# Side-chain replacements in a nanobody against an N-acetyltransferase domain protein

The target is an N-acetyltransferase domain-containing protein, possibly represented here by just one domain.

Target sequence: MMAPVQHWHNGEYVVTTDKSQMDIGAIHRYLTRSSWAAGIDYATVARSIENSLNFGLFHQQQQIGFARFITDYATFAYLCDVYVLEECQGKGLGGWLIECCQSHPVVNTLRRLLLFTSTAPWLYQKFGYQPVNKPDYAWTITRPDIYQANRDVQT

Starting nanobody: QVQLVESGGGMVQPGGSLRLSCAASGFTVSEYRMSWVRRAPGKGPEWVSTILRSGDAKNYADSVKGRFTISRDNAKNTLYLQMNSLKPEDTALYYCAAFDYQSGKNHWGQGTQVTVSS

Computed backbone of the complex, before any changes:
């Protein structure tokens, strides 16, 4: 851990990086039904949280949102698994959650921040993110069915 | 030209109050993450409080929670720090800072001195 636990307050809402406060069950219930992580199991979510910088968004003691940096705390961070529960949307909480992420002390020490978004590029541009406009610069292997039942049967 | 000018410092007895102001010119305070940072004699800088662009979200160092309140007045383009129940350990030079997410750099004021002593 390269930085102390962070907390941000906005009225009755709190964002915290305290790993011990993360409601892994709530996070799993959301992610396993998301379009990008459909079928992810609890153990995989728990391992990802253990190995990442996590941002939990709470209303009173209930977790209503989440974001996660995969990072070495030194050179690079990948922002992923960002959500606010549907019943809590429309209050500016998603933008605030991202601002908390970008306000973490480690972020300004990293040479590269990365994310993928199809739905909110305008939001991330407000924090200095730019699209990657270099042909053949970014390379990926995508496995959209990785969490489907029976997919790990070895032959 | 971006400029931040702090004011409102002075000498006060323990238990007293002061309100610091940070007047901005050349930019709009609502477009920046704004912070107060203090430097006590012989010590390095200590973060005091931050107000985010989003939703008046505020954060405080543990040493000042419940005693200090950060706020801004967008019409006056001014950041404030209300300091109540002041203690001798609050004695410091207080700076305001405006952080630009795009460049990753702070703009700093010159500071205003707060001295808390009997």
């Amino acid at each position: 851990m390269m930085a102390p636990v962070q907390h941000w307050h906005n009225g009755e809402y709190v964002v915290t990086t305290d790993k011990s406060q993360m409601d892994i069950g709530a996070i799993h219930r959301y992610l396993t039904r998301s379009s990008w992580a459909a079928g992810i199991d609890y153990a995989t979510v728990a391992r990802s949280i253990e190995n990442s910088l996590n941002f939990g968004l709470f209303h009173q003691q209930q977790q209503i949102g989440f974001a996660r940096f995969i990072t070495d705390y030194a050179t690079f961070a990948y922002l992923c698994d960002v959500y606010v529960l549907e019943e809590c949307q429309g209050k500016g909480l998603g933008g605030w959650l991202i601002e908390c992420c970008q306000s973490h002390p480690v972020v300004n020490t990293l040479r590269r921040l990365l994310l993928f978004t199809s739905t909110a590029p305008w939001l991330y541009q407000k924090f200095g993110y730019q699209p990657v406009n270099k042909p053949d610069y970014a390379w990926t292997i995508t496995r959209p069915d990785i969490y489907q039942a029976n997919r790990d049967v070895q032959t | 030209q971006v400029q931040l000018v702090e004011s409102g410092g002075g000498m006060v007895q323990p238990g007293g109050s002061l309100r610091l102001s940070c007047a901005a010119s050349g930019f709009t305070v609502s477009e920046y993450r704004m912070s107060w940072v203090r430097r006590a004699p012989g010590k390095g800088p200590e973060w005091v409080s931050t107000i985010l662009r989003s939703g008046d979200a505020k954060n405080y160092a543990d040493s000042v929670k419940g005693r200090f309140t950060i706020s801004r007045d967008n019409a006056k383009n001014t950041l404030y720090l209300q300091m109540n129940s002041l203690k001798p350990e609050d004695t410091a030079l207080y700076y305001c800072a405006a952080f630009d997410y795009q460049s990753g750099k702070n703009h700093w004021g010159q500071g205003t001195q707060v001295t808390v002593s009997s």

The target's site combines a strand (His7 to Asn10), a helix bearing Trp96, Glu99 and Ser103, and a patch around Phe127. The nanobody meets it mainly through its CDR2 and CDR3 loops. Numbering runs sequentially along each chain, without an antibody scheme. Every structure, and every gain, loss or lack of change, is computed rather than measured.

## Variant 1: Tyr99 and Arg104

With tyrosine in place of Phe99 and arginine in place of Gly104, both in CDR3, predicted binding is essentially unchanged. Phe99 rests against the target's Asn108, whereas tyrosine hydrogen-bonds to it. Arg104 only grazes the target's Leu110 and Leu113, and the nanobody's Arg53 loses its salt bridge to target Glu99. The starting design remains the running best.

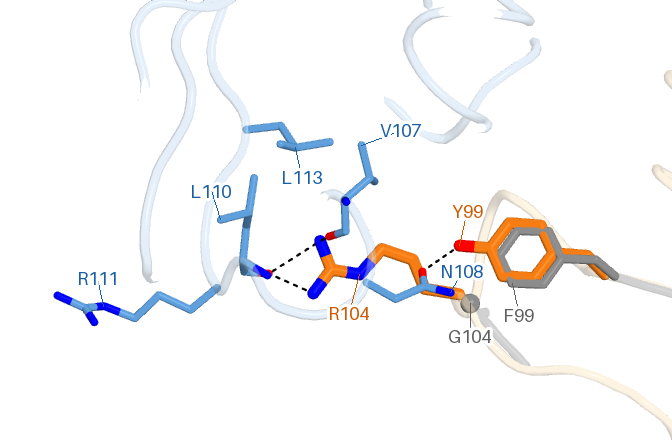
Tyr99 and Arg104 replacements near target Asn108, Leu110 and Leu113, with old side chains gray, new ones orange and target residues blue. Here and below, any dashes link polar atoms that lie close in one sampled model; the description keeps to bonds found in a majority of the models.

## Variant 2: Ile54 and Phe55

Computed binding goes up sharply with isoleucine in place of Ser54 and phenylalanine in place of Gly55, in CDR2. Position 54 gives up a side-chain hydrogen bond to the target's Glu99, keeps the backbone one, and now lies against Gly95 and Glu99 as well as Trp96. Where glycine hardly reached the target's Asn10, the ring covers Asn10, Gly92, Leu93 and Trp96.

Burying more nonpolar surface probably explains the gain, though neither replacement is tested alone. Both enter the running best.

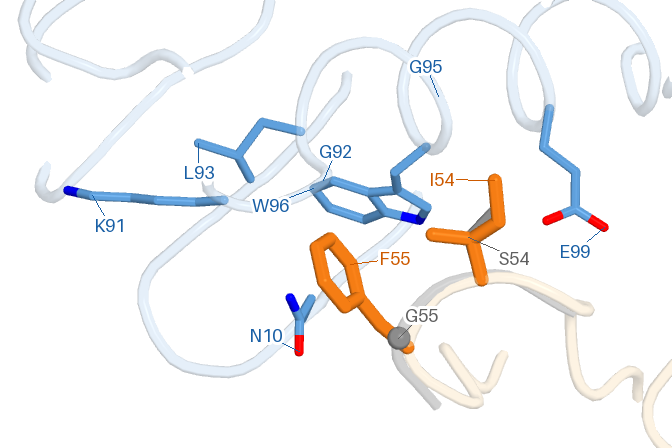
Ile54 and Phe55 replacements beside target Asn10, Gly95, Trp96 and Glu99.

## Variant 3: Ser33 and His99

Serine in place of Arg33 in CDR1, with histidine in place of Phe99, makes a poorer predicted binder. The long arginine hydrogen-bonds to the target's Ser103 and Gln102 backbone, and serine keeps neither bond. Histidine only brushes target Asn108, and the nanobody's Tyr101 also loses its bond to Ser103. A looser hold on this helix may be the cause, and the pair is dropped.

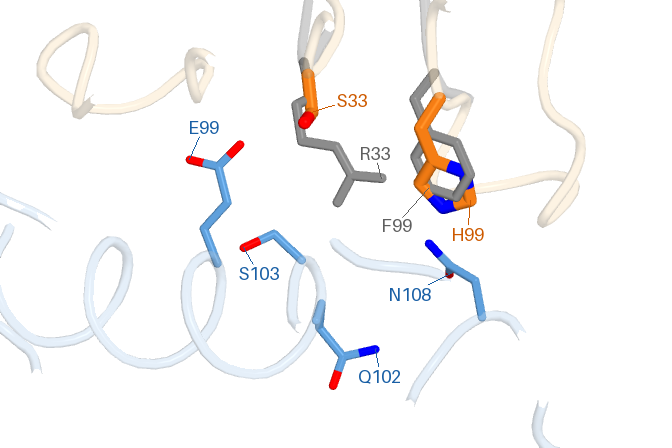
Ser33 and His99 replacements with target Glu99, Gln102, Ser103 and Asn108.

## Variant 4: Met54 and Trp101

Methionine in place of Ile54, together with tryptophan in place of Tyr101, is predicted to be severely damaging. In the running best, CDR3's Tyr101 hydrogen-bonds to the target's Glu99 and Ser103 and leans on Phe127. Tryptophan is bulkier and lacks the hydroxyl, while methionine is more flexible than isoleucine. Either could matter, but the variant cannot be placed reliably on the target. Neither is kept.

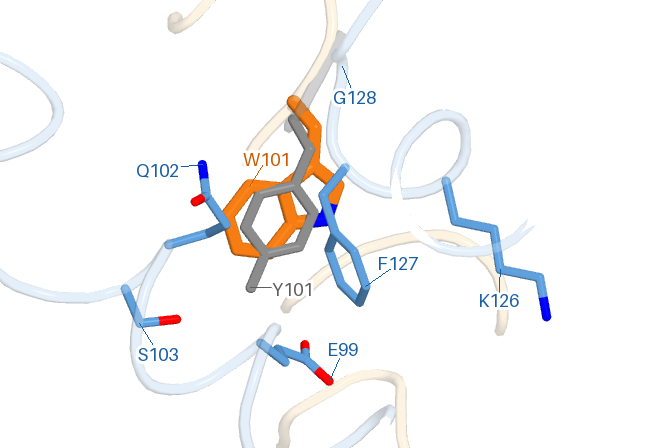
Tryptophan in place of Tyr101, near target Glu99, Ser103 and Phe127.

## Variant 5: Glu53 and Asn99

With glutamate in place of Arg53 and asparagine in place of Phe99, the nanobody is predicted to bind far more weakly. CDR2's Arg53 lies along the target's Glu99 and Phe127 and hydrogen-bonds to the Lys126 backbone. Glutamate might repel Glu99, while asparagine removes the ring that met target Asn108. No dependable complex emerges to clarify this, and both are discarded.

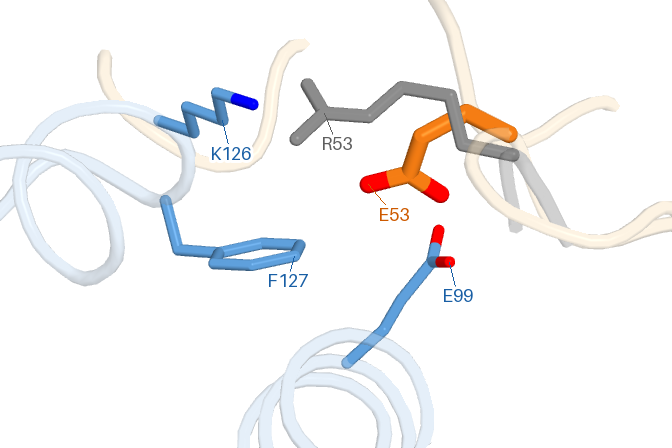
Glutamate in place of Arg53, overlaid on the earlier design's pose beside target Glu99, Lys126 and Phe127.

## Variant 6: Tyr55 and Trp59

Predicted binding is greatly reduced by tyrosine in place of Phe55 plus tryptophan in place of Asn59. CDR2's Asn59 hydrogen-bonds to the target's His7 backbone and touches Trp8, while Phe55 sits against Trp96. Both replacements add bulk, so crowding is plausible, but the new arrangement is uncertain. The running best stands.

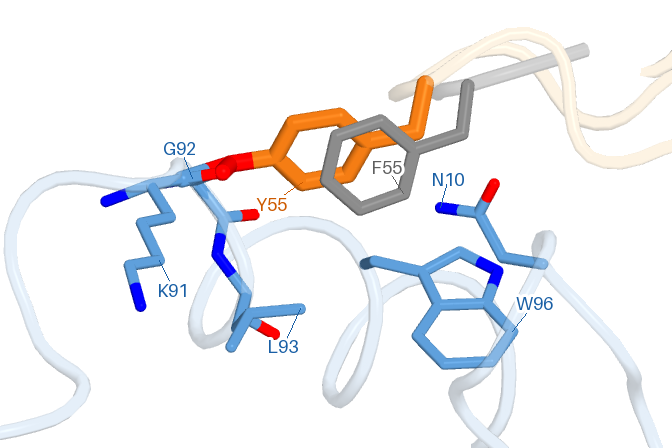
Tyrosine in place of Phe55, beside target Asn10, Gly92 and Trp96.

## Variant 7: Val55

Valine in place of Phe55, on its own, sends computed binding steeply down and is not kept. The modelled complex is too uncertain to interpret, but a short, branched side chain probably cannot span the target's Asn10 and Trp96 as the ring does. Being hydrophobic seems insufficient here.

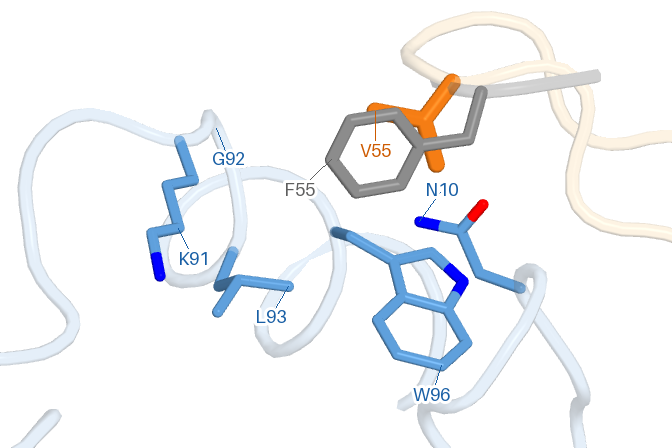
Valine in place of Phe55, with target Asn10, Leu93 and Trp96.

## Variant 8: Phe59

Phenylalanine in place of Asn59 gives a much poorer predicted binder, leaving the running best as it is. Its contacts cannot be assigned with confidence, but a phenyl ring cannot reproduce the amide's hydrogen bond to the target's His7 backbone. Together with variant 6, this suggests that the strand suits a compact polar partner.

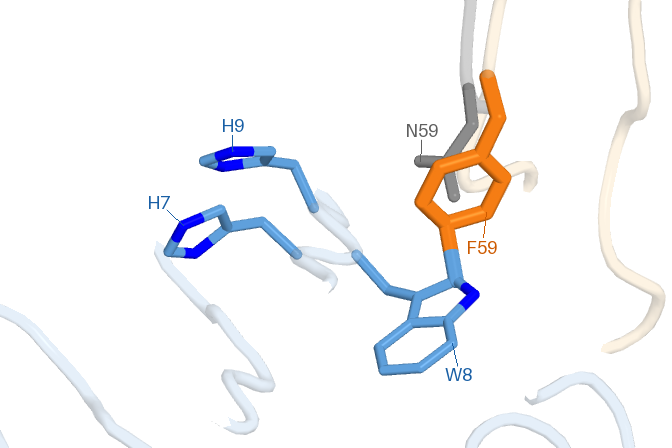
Phenylalanine in place of Asn59, alongside target His7, Trp8 and His9.

## Variant 9: Ser57

Serine in place of Ala57, in CDR2, is predicted to be advantageous. It keeps alanine's contact with the target's Trp96 and adds hydrogen bonds to that residue and the His9 backbone. One small hydroxyl thus links strand and helix, apparently outweighing the loss of the bond from nanobody Tyr101 to target Ser103. Ser57 joins the running best.

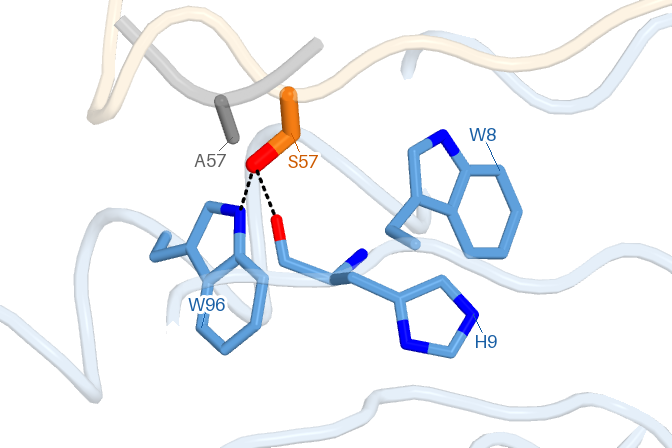
Serine in place of Ala57, with target Trp8, His9 and Trp96.

## Variant 10: Leu54 and Arg104

With leucine in place of Ile54 and arginine in place of Gly104, predicted binding is improved, and both are carried forward. Leucine preserves isoleucine's contacts. Arginine reaches the target's Gly128 and hydrogen-bonds to its backbone, where glycine had no lasting contact. Nanobody Tyr101 regains its bond to target Ser103, while Phe55 slips off target Gly92.

The arginine's bond is a tempting explanation, but the replacements arrive together, and variant 1 included Arg104 without a gain.

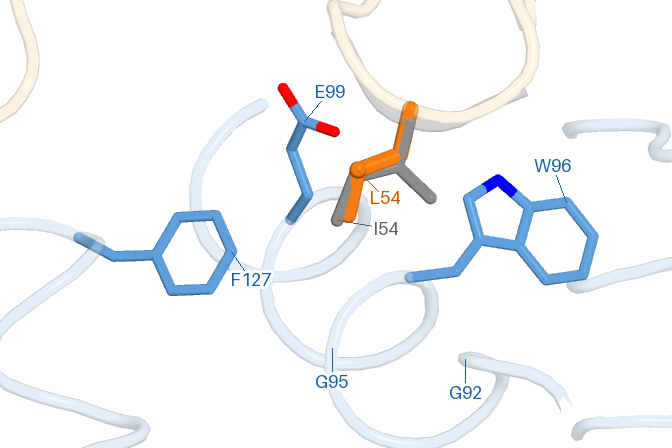
Leucine in place of Ile54, near target Gly95, Trp96 and Glu99.

## Variant 11: Phe32

Given phenylalanine in place of Tyr32, in CDR1, the nanobody is predicted to bind more tightly and becomes the running best. Neither ring touches the target consistently, so the contacts do not explain why removing the hydroxyl helps.

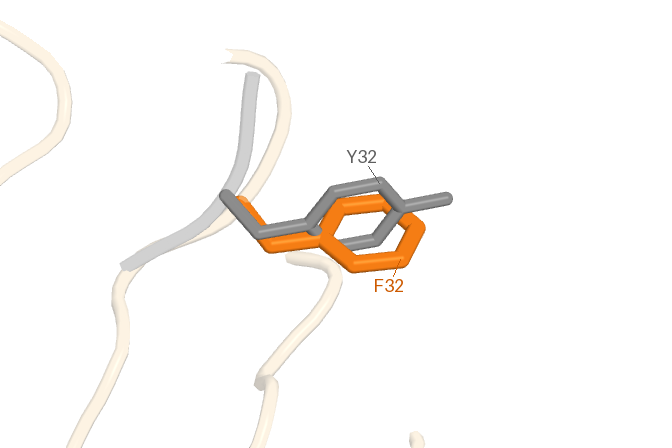
Phenylalanine in place of Tyr32, with no target residue close enough to draw.

## Variant 12: Ile54 and Gly55

Isoleucine in place of Leu54 and glycine in place of Phe55 bring computed binding far down. Position 54 keeps its contacts, but glycine leaves the target's Trp96 and only skims His9 and Asn10. The nanobody's Ser57 also stops resting on Trp96, and its framework Trp47 parts from target Pro105. The missing ring is the likelier cause, in line with variant 7. Neither replacement is kept.

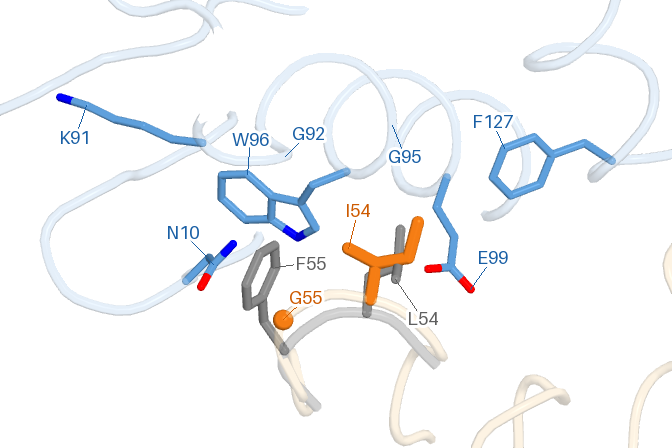
Ile54 and Gly55 replacements near target Asn10, Trp96 and Glu99.

## Variant 13: Ile55 and Ser58

Isoleucine in place of Phe55, combined with serine in place of Lys58, is predicted to be highly damaging. Isoleucine still meets the target's Asn10 and Trp96, and CDR2 position 58 is marginal to the interface either way. However, nanobody Leu54 loses contact with target Trp96, and Ser57 with target Trp8. The ring may help seat its neighbours, although Ser58 could share the blame. The pair is dropped.

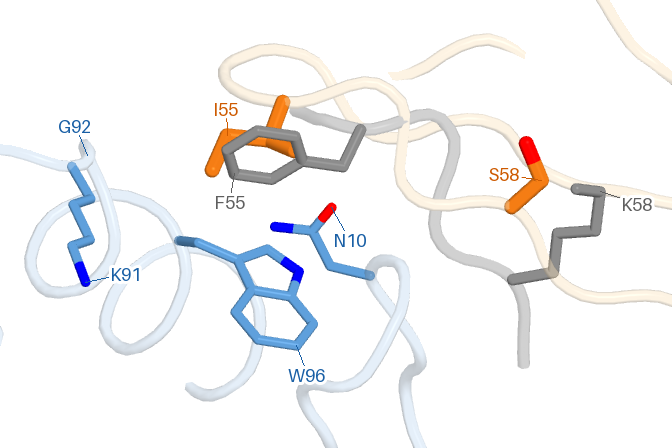
Ile55 and Ser58 replacements with target Asn10, Gly92 and Trp96.

## Variant 14: Met32 and Ile54

Methionine in place of Phe32 with isoleucine in place of Leu54 is predicted to be tolerated, without clear gain. Position 32 still has no stable target contact, while isoleucine retains leucine's contacts and adds the target's Phe127. Either isomer appears to fit, and the running best keeps Phe32 and Leu54.

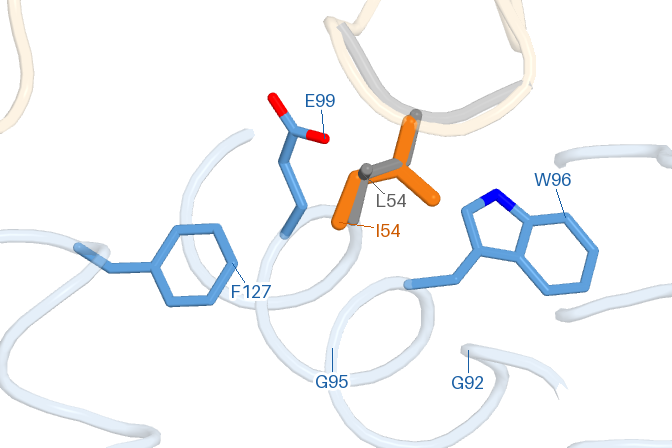
Isoleucine in place of Leu54, beside target Trp96, Glu99 and Phe127.

## Variant 15: Ile57

With isoleucine in place of Ser57, predicted binding is sharply reduced. Serine nestles against the target's Trp8 and Trp96, hydrogen-bonding to Trp96 and the His9 backbone. Isoleucine lacks the hydroxyl and may be too large, though no trustworthy complex is available to confirm this. Ser57 stays.

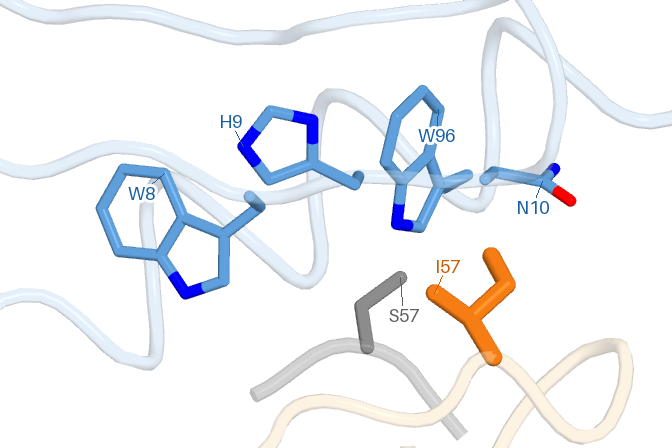
Isoleucine in place of Ser57, near target Trp8, His9 and Trp96.

## The final design

The overall best is variant 11, a far better predicted binder than the start. It carries the replacements Phe32, Leu54, Phe55, Ser57 and Arg104, and its interface is modelled with confidence.

Final nanobody: QVQLVESGGGMVQPGGSLRLSCAASGFTVSEFRMSWVRRAPGKGPEWVSTILRLFDSKNYADSVKGRFTISRDNAKNTLYLQMNSLKPEDTALYYCAAFDYQSRKNHWGQGTQVTVSS

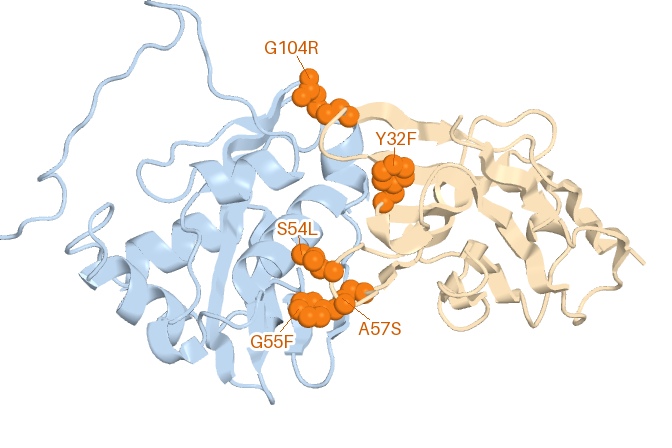
The whole final complex, with the target pale blue, the nanobody pale orange and side chains that differ from the start as orange spheres.

## What this target wants from a binder

The predictions favor a CDR2 fitted closely around the target's Trp96. On the nanobody, that means leucine or isoleucine at 54, phenylalanine at 55, a small hydrogen-bonding serine at 57 and asparagine at 59 beside the target's strand.

They also favor keeping the nanobody's Arg33, Arg53 and Tyr101 as polar partners for the helix bearing target Glu99 and Ser103, although each is replaced only as part of a pair. Nanobody Arg104 extends the final interface to target Gly128 and Gln130, with its own contribution unresolved. Phenylalanine is preferred to tyrosine at 32 for reasons the contacts leave open.

The predictions argue against removing the ring at 55 or putting bulky hydrophobic groups at 57 or 59 and, more tentatively, against an acidic residue facing the target's Glu99.